# Fitting a nanobody to a helical protein surface

Exposed helices pose a mixed chemical problem: aliphatic and aromatic side chains lie beside amides and charges, and a binder has to accommodate both. Here the helices belong to a PEP-utilising enzyme mobile domain-containing protein from Actinomycetota, and the binder is a nanobody. Every structure and effect below comes from a computed prediction of the interface, not from measurement.

Target sequence: MTTIGQGQVAFAGAVEGVVAHADDVQQVFGLMQRPDLDEVILLTESASATAVVPLLAKVRGVICRSGGMTSHLALVSREFGLPCIMGAELEPDEVLEGRRVRLAEDGTIALA

Starting nanobody: EVQLQASGGGFVQPGGSLRLSCAASGATFNMLAMGWFRQAPGKEREFVSAIDLRGRDNHYYADSVKGRFTISRDNSKNTVYLQMNSLRAEDTATYYCAWIQLSGPDDPYLYWGQGTQVTVSS

Structure prediction before any mutation:
Amino acid sequence: MTTIGQGQVAFAGAVEGVVAHADDVQQVFGLMQRPDLDEVILLTESASATAVVPLLAKVRGVICRSGGMTSHLALVSREFGLPCIMGAELEPDEVLEGRRVRLAEDGTIALA
Amino acid sequence: EVQLQASGGGFVQPGGSLRLSCAASGATFNMLAMGWFRQAPGKEREFVSAIDLRGRDNHYYADSVKGRFTISRDNSKNTVYLQMNSLRAEDTATYYCAWIQLSGPDDPYLYWGQGTQVTVSS
């Protein structure tokens, strides 16, 4: 297991899933069609949550590279009981799409 | 409940144009985006174009249609259009419109319309 990042825990949960990225409506359309969303860890850049709310009801967890504990995404994640890490600093700048990761309750993010 | 009506398909020669319409009716609040997809026989459905409806009207296109297709909406209606110019044989497909809303009863956030056939052939 390889640690690839760390962030602030908005809602704690130990979960493992496959990363899928979404920040715009084209990406949201693509993800909404997948039958396996309950195995997905959503990776997003925006803490506003507005575009991704339809996904938050279906995904296993969420990582956001921006924002903090009072962001809209953090609030919505707590309402859904969705494991959520905000302000994540991730080591690889390369695409994580399709990679299997594990979220720890302390905000650690690792390759599974 | 939301219903989507796609129309405007037809038979056209290469280089021609068609305009597709997608009208939404019913409980049409909290709309996020409308999009166009297409599916040719024996192929998987693919993304064509989408428009973000939340006041910014960002437009999205698949690489294969950029410069030839234009998505737009009618501000006075829940209707989105796809203007298709310079049509090619490979554009032949059933075209479907889809709608994403921010909330829905019993978790239906994505709605699909019935398809409209576009055939580009000599």
């Amino acid at each position: 297991m390889t640690t690839i990042g760390q962030g602030q825990v908005a809602f704690a949960g130990a979960v493992e899933g496959v990363v899928a990225h979404a920040d715009d409506v084209q990406q949201v359309f693509g993800l909404m069609q997948r039958p396996d969303l309950d195995e997905v860890i959503l990776l997003t850049e925006s803490a506003s949550a507005t575009a991704v709310v339809p996904l938050l009801a279906k995904v296993r967890g969420v990582i956001c590279r921006s924002g903090g504990m009072t962001s809209h995404l953090a609030l919505v994640s707590r309402e859904f009981g969705l494991p959520c890490i905000m302000g994540a600093e991730l080591e690889p700048d390369e695409v994580l799409e399709g990679r299997r990761v594990r979220l720890a309750e302390d905000g650690t993010i690792a390759l599974a | 409940e939301v219903q989507l009506q796609a129309s405007g398909g037809g038979f056209v020669q290469p280089g021609g144009s068609l305009r597709l319409s997608c009208a939404a009716s019913g409980a049409t609040f909290n709309m996020l985006a409308m999009g166009w997809f297409r599916q040719a026989p024996g192929k998987e459905r693919e993304f064509v174009s989408a428009i973000d409806l939340r006041g910014r009207d960002n437009h999205y296109y698949a690489d294969s249609v950029k410069g030839r297709f234009t998505i737009s909406r009618d501000n006075s209606k829940n209707t989105v259009y796809l203007q298709m110019n310079s049509l090619r044989a490979e554009d032949t497909a059933t075209y479907y419109c889809a709608w994403i809303q921010l909330s829905g009863p019993d978790d239906p956030y994505l709605y699909w319309g019935q398809g409209t056939q576009v055939t580009v052939s000599s």

Numbering is sequential along each chain, with no antibody scheme. All edits are in the binder, and each variant is compared with the parent, the best design so far.

## The central sheet and its flanking loops

With p.Leu32Gln, p.Gly35Tyr, p.Ala50Tyr and p.Tyr109Phe, the binder is predicted to hold the target far less firmly. In the parent, Gly35 in CDR1 and Ala50 in CDR2 face target Phe29. The variant has no reliable pose, perhaps because the new tyrosines crowd that ring.

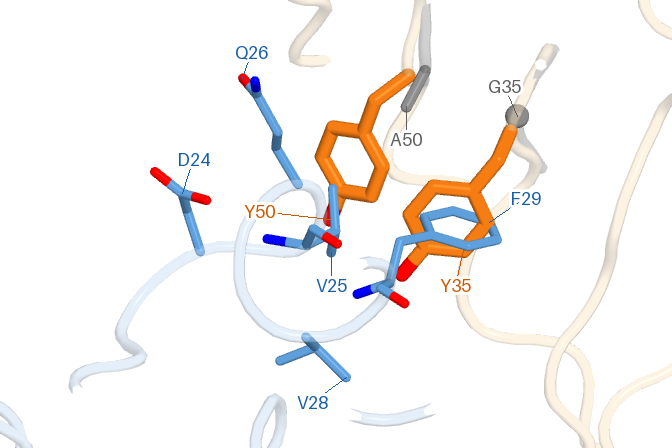
Edits p.Ala50Tyr and p.Gly35Tyr near target Val25 and Phe29, with old side chains gray, new ones orange and target residues blue. Here and below, any dashes link polar atoms that lie close in one sampled model; a bond that most other predictions lack is treated as absent in the text.

With p.Ala33Ile, p.Arg54Ile, p.Asp106Arg and p.Pro108Val, the modelled complex seems more tightly bound. Ile33 in CDR1 extends its reach to target Ala51 and Pro54, while Ile54 in CDR2 covers target Thr50 and Pro54. In CDR3, previously idle positions engage: Arg106 meets target Phe80, and Val108 nestles against target Met32, Pro54 and Ala57, with a backbone hydrogen bond to Lys58. Broader nonpolar burial plausibly explains the gain. All four edits carry forward.

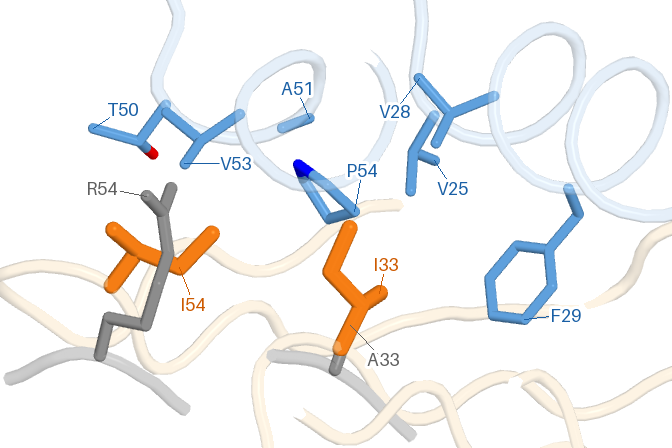
Edits p.Ala33Ile and p.Arg54Ile with target Val25, Phe29, Thr50 and Pro54.

The p.Ala50Trp and p.Arg106Ile variant is predicted to show much weaker binding than the parent. Binder Ala50 rests against target Val25, and Arg106 hydrogen-bonds to the backbone of target Phe80. No convincing arrangement emerges after the edits; an indole may overfill the space around alanine's methyl group.

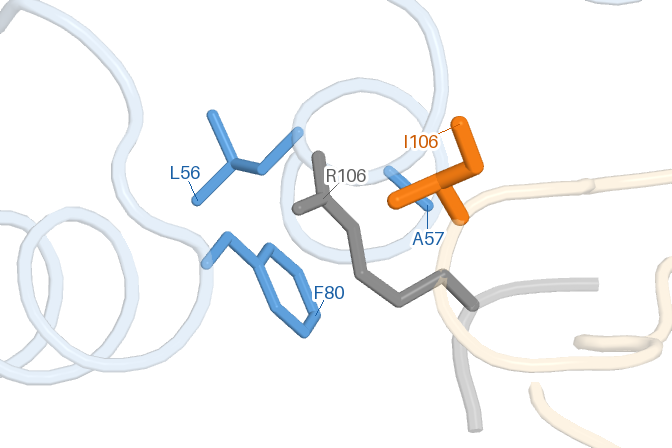
Edit p.Arg106Ile with target Leu56, Ala57 and Phe80.

Introducing p.Asp52Val and p.Arg56Gly in CDR2 is expected to raise binding. Position 52 trades a hydrogen bond to target Thr50 for packing against Val25, Thr50 and Ala51, and binder Ile54 gains a backbone hydrogen bond to that threonine. Valine probably avoids the cost of stripping water from a carboxylate. Position 56 makes no lasting contact either way. Both edits are kept.

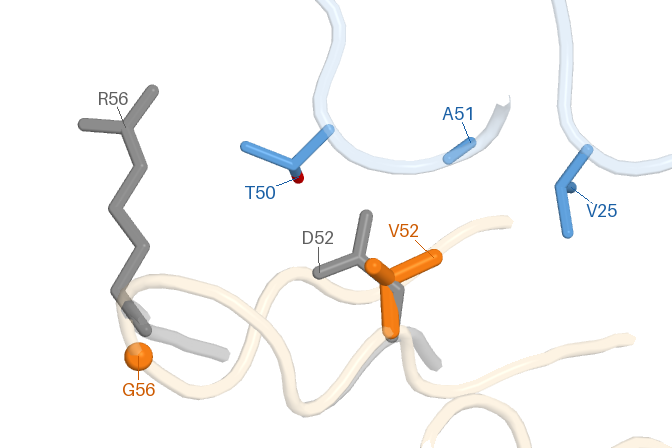
Edits p.Asp52Val and p.Arg56Gly with target Val25, Thr50 and Ala51.

## Around target Phe29 and Pro54

With p.Ile100Leu and p.Val108Thr in CDR3, the binder is predicted to grip the target far less firmly. Leu100 keeps the same partners. Thr108 adds a hydrogen bond to the backbone of target Pro54 but leaves Ala57, and binder Ile54 loses its hydrogen bond and its contact with target Pro54. The new polar bond apparently cannot repay these losses.

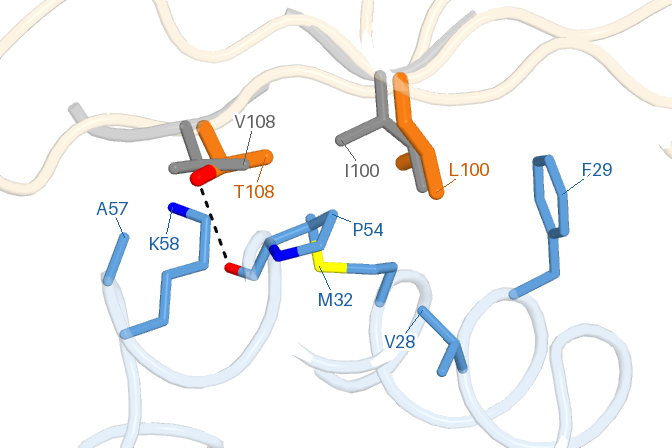
Edits p.Val108Thr and p.Ile100Leu with target Phe29, Met32, Pro54 and Lys58.

With p.Gly35Arg, p.Ala50Gly, p.Val52Arg and p.Val108Ser, the computed complex seems much more loosely bound, and its geometry is uncertain. The edits remove valines that cover target Val25, Ala51 and Met32, and bring long, charged side chains to a largely nonpolar patch. Either change could be costly.

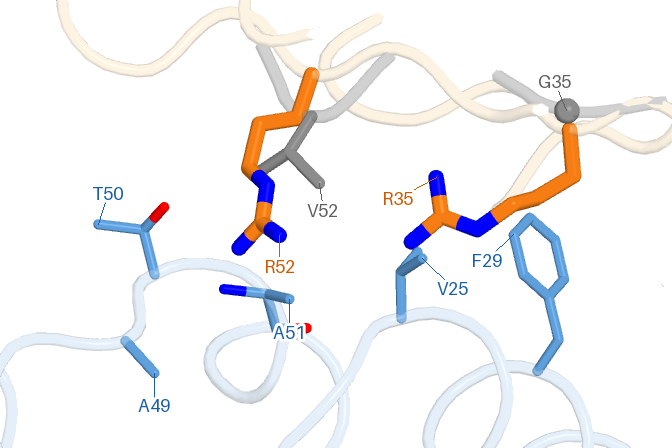
Edits p.Val52Arg and p.Gly35Arg with target Val25, Phe29 and Thr50.

The p.Met34Val and p.Gly35Ile variant is expected to bind far more weakly than the parent. Both original CDR1 residues only graze target Phe29; now Ile35 presses against it and Val34 has no lasting contact. Added contact need not help, and the bulk may disturb how the ring sits.

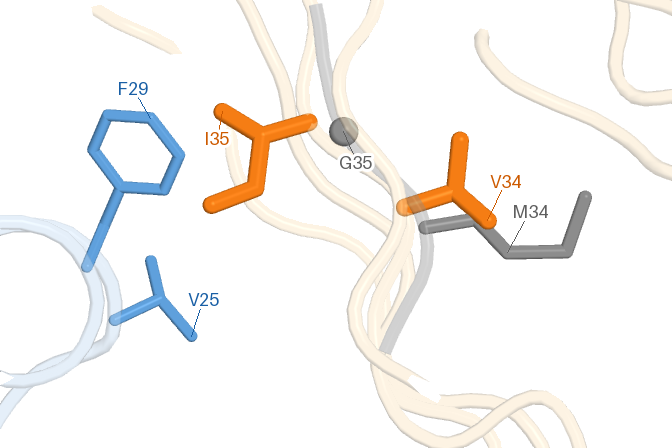
Edits p.Gly35Ile and p.Met34Val with target Val25 and Phe29.

Introducing p.Ile100Val and p.Arg106Ile lowers predicted binding. The shorter Val100 no longer reaches target Met32. Ile106 touches target Phe80 but lacks arginine's hydrogen bonds, which in this parent go to the backbone of target Leu56 and Ala57. Either loss may contribute.

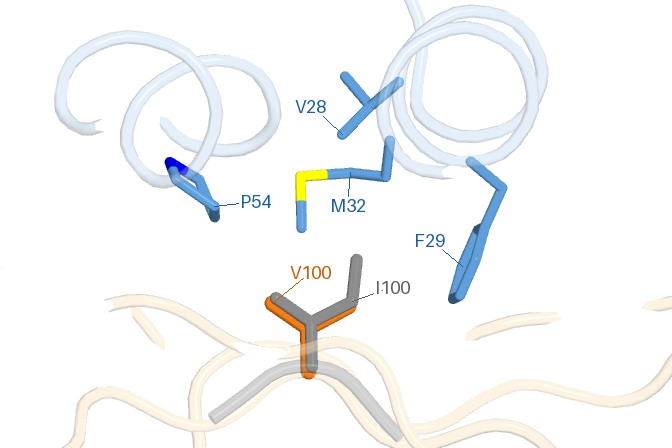
Edit p.Ile100Val with target Phe29, Met32 and Pro54.

With p.Ile33Gly, p.Ile100Val, p.Val108Arg and p.Leu110Phe, the modelled binder holds the target far less firmly and cannot be placed reliably. The replaced residues together surround target Phe29, Met32 and Pro54, so these edits likely dismantle the nonpolar core.

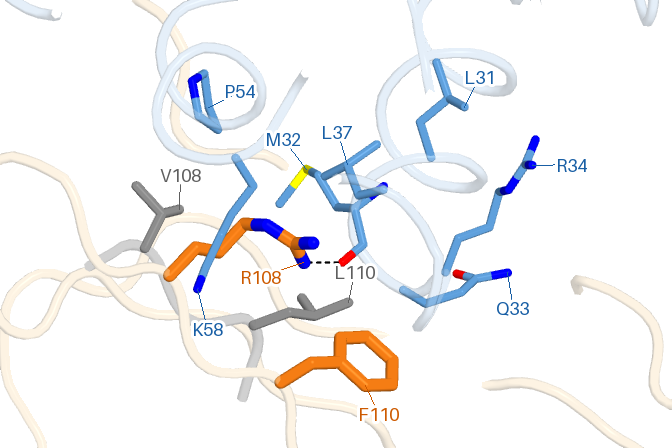
Edits p.Val108Arg and p.Leu110Phe with target Met32, Gln33, Pro54 and Lys58.

With p.Asn58Arg and p.Val108Leu, the predicted complex seems about as tightly bound, and the parent stays. Binder position 58 still only brushes target Thr50. Leu108 retains target Met32 and Pro54, suggesting room for a larger aliphatic group, although the backbone bond to target Lys58 and some CDR2 contacts disappear.

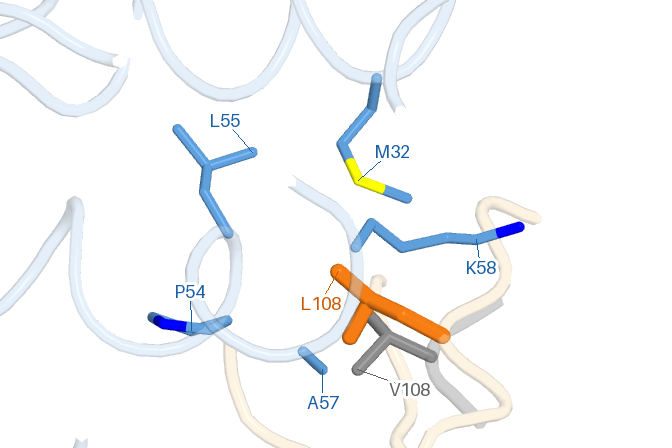
Edit p.Val108Leu with target Met32, Pro54, Ala57 and Lys58.

## CDR2 and the neighboring sheet

The p.Val52Tyr and p.Ile54Leu variant is predicted to bind much more weakly than the parent. Tyr52 hydrogen-bonds to the backbone of target Thr50 but gives up Val25 and Ala51, while binder Leu54 loses steady contact altogether. The larger ring may push CDR2 out of place.

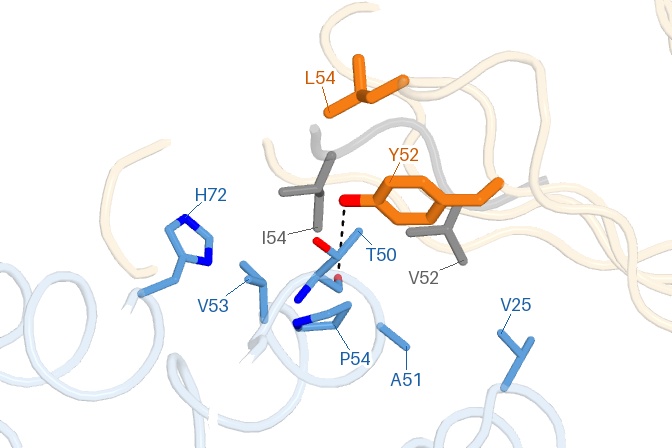
Edits p.Val52Tyr and p.Ile54Leu with target Val25, Thr50, Ala51 and Pro54.

Introducing p.Gly35Gln, p.Ala50Val, p.Ala98Tyr and p.Tyr109Val is predicted to lower binding sharply, leaving no trustworthy pose. The parent's small Gly35, Ala50 and Ala98 lie beside target Val25 and Phe29. Enlarging them together probably fills the hollow that receives those side chains.

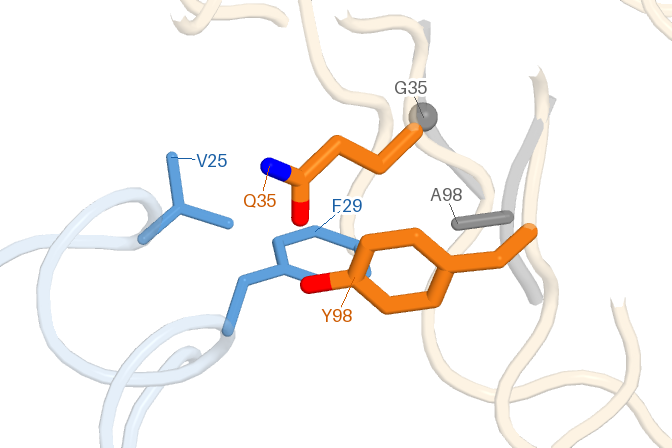
Edits p.Ala98Tyr and p.Gly35Gln with target Val25 and Phe29.

## The rim and target Phe80

With p.Asn30Arg in CDR1 and p.Gln101Ile in CDR3, the binder is predicted to hold the target more firmly. Neither position has a stable target contact before or after, and CDR2 loses some packing, so the contacts do not explain the gain. Both edits join the parent.

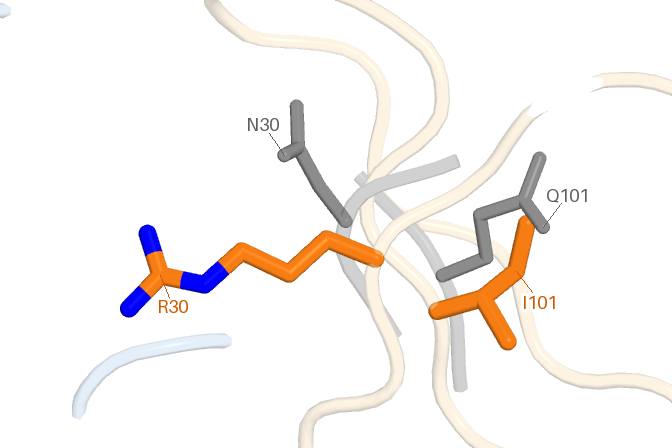
Edits p.Asn30Arg and p.Gln101Ile, with no target residue near enough to draw.

With p.Ile54Thr and p.Arg106Leu, the modelled complex seems about as tightly bound. Thr54 hydrogen-bonds to the backbone of target Thr50 and touches Val53 and Pro54. Binder Leu106 stays against target Phe80 without arginine's bond, here to the backbone of target Glu79. That bond changes partner between models and may matter little. Neither edit is kept.

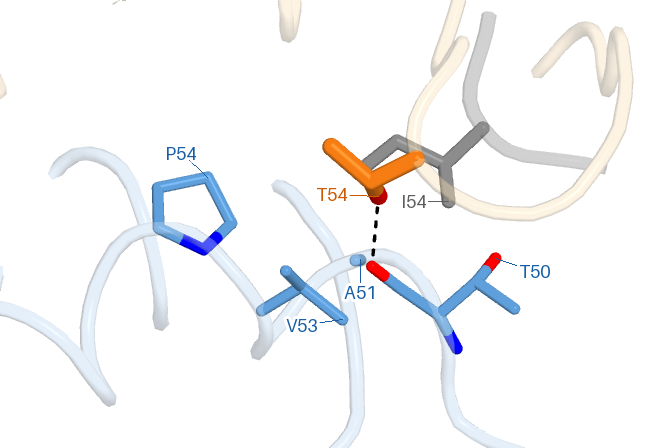
Edit p.Ile54Thr with target Thr50, Val53 and Pro54.

The p.Ala50Val, p.Ile54His, p.Arg106Phe and p.Val108Leu variant is expected to show far weaker binding, and no dependable pose emerges. The replaced residues span the site from target Val25 to Phe80. Since Leu108 is tolerated in an earlier variant, suspicion falls on the other edits, including added bulk at binder position 50.

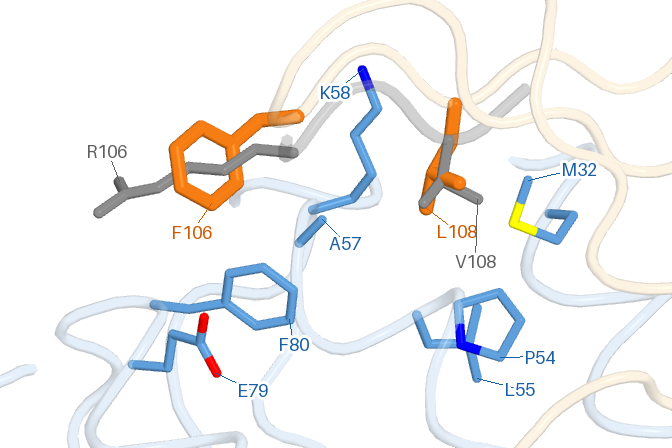
Edits p.Val108Leu and p.Arg106Phe with target Met32, Pro54, Glu79 and Phe80.

## The loops around the target's Val25–Gln33 helix

Introducing p.Ile33Ser and p.Leu110Tyr greatly lowers computed binding. Ser33 keeps target Phe29 but loses Val25, Ala51 and Pro54. In CDR3, Tyr110 preserves leucine's contacts and adds a hydrogen bond to target Gln33, which framework Trp112 no longer touches. Lost packing plausibly outweighs the new bond.

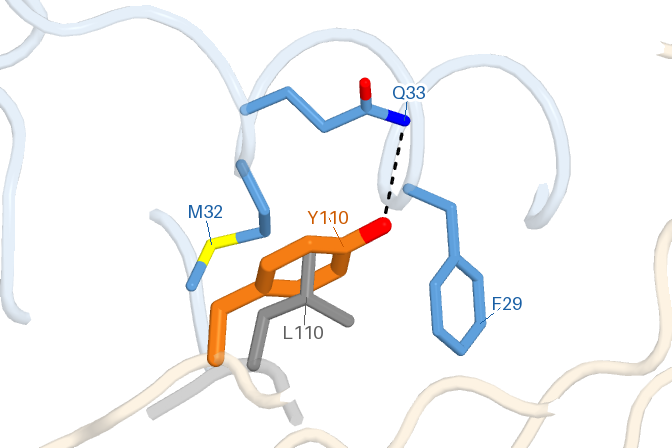
Edit p.Leu110Tyr with target Phe29, Met32 and Gln33.

With p.Leu32Lys and p.Leu110Lys, the binder is expected to hold the target much less firmly. Lys32 loses leucine's contact with target Pro54, and Lys110 keeps target Met32 and Gln33 but leaves Phe29. Lysine's charged tip prefers water, which may draw both side chains off these rings.

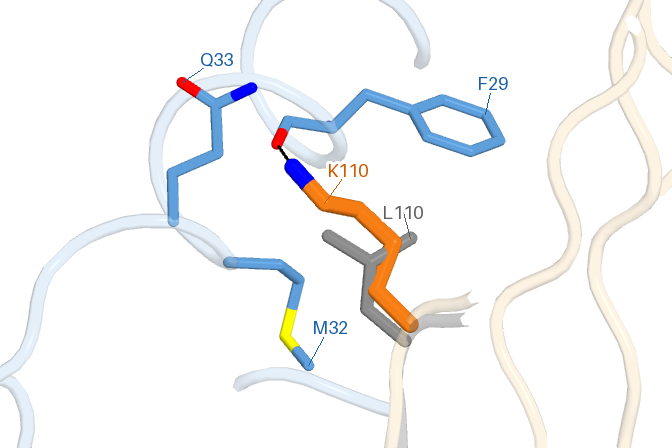
Edit p.Leu110Lys with target Phe29, Met32 and Gln33.

With p.Leu53Thr in CDR2 and p.Leu102Ala in CDR3, the predicted complex seems more tightly bound. Neither position engages the target steadily, but binder Val52 regains target Thr50 and binder Ile54 regains target Val53. An indirect effect on loop shape is possible. Both edits carry forward.

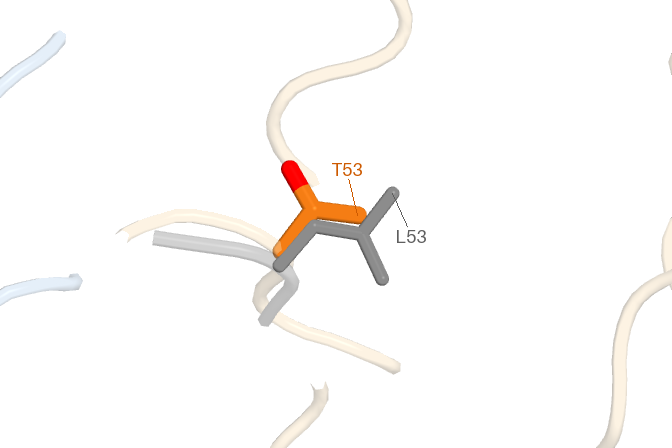
Edit p.Leu53Thr, with no target residue near enough to draw.

The p.Ile33Leu and p.Pro105Ile variant is predicted to show weaker binding than the parent. Leu33 gains target Val28 but loses Val25 and Ala51, while Ile105 in CDR3 settles against target Phe80, which proline only skims. Isoleucine's branching may fit position 33 better, though losing proline's rigidity could also matter.

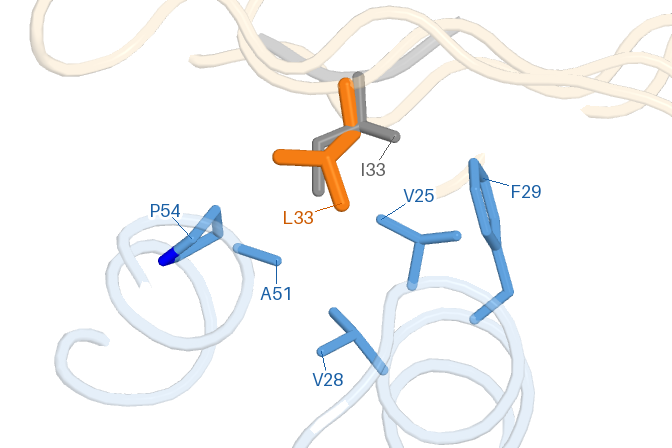
Edit p.Ile33Leu with target Val25, Val28, Phe29, Ala51 and Pro54.

## The whole interface

The best design combines p.Asn30Arg, p.Ala33Ile, p.Asp52Val, p.Leu53Thr, p.Arg54Ile, p.Arg56Gly, p.Gln101Ile, p.Leu102Ala, p.Asp106Arg and p.Pro108Val. It has a confidently modelled interface and is predicted to bind far better than the starting nanobody.

Final sequence: EVQLQASGGGFVQPGGSLRLSCAASGATFRMLIMGWFRQAPGKEREFVSAIVTIGGDNHYYADSVKGRFTISRDNSKNTVYLQMNSLRAEDTATYYCAWIIASGPRDVYLYWGQGTQVTVSS

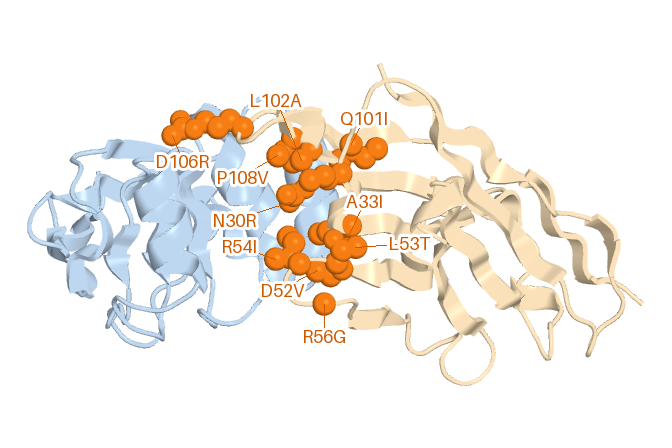
The final complex, with the target pale blue, the binder pale orange and side chains that differ from the start as orange spheres.

The predictions favor a closely fitted aliphatic surface over target Val25, Phe29, Met32, Ala51 and Pro54. Binder Ile33, Val52, Ile100, Val108 and Leu110 supply it, supported by Leu32 and the framework aromatics Phe37, Phe47, Tyr60 and Trp112. They also favor retaining binder Gly35, Ala50 and Ala98, which appear to leave room for the target's side chains.

The binder's edges seem more tolerant: isoleucine or threonine at 54 beside target Thr50, arginine or leucine at 106 against target Phe80, and valine or leucine at 108. Because the edits come in groups, each preference is an inference. Overall, the predictions favor keeping charge out of the core, keeping bulk out of the small central positions, and preserving nonpolar packing even when an extra hydrogen bond is on offer.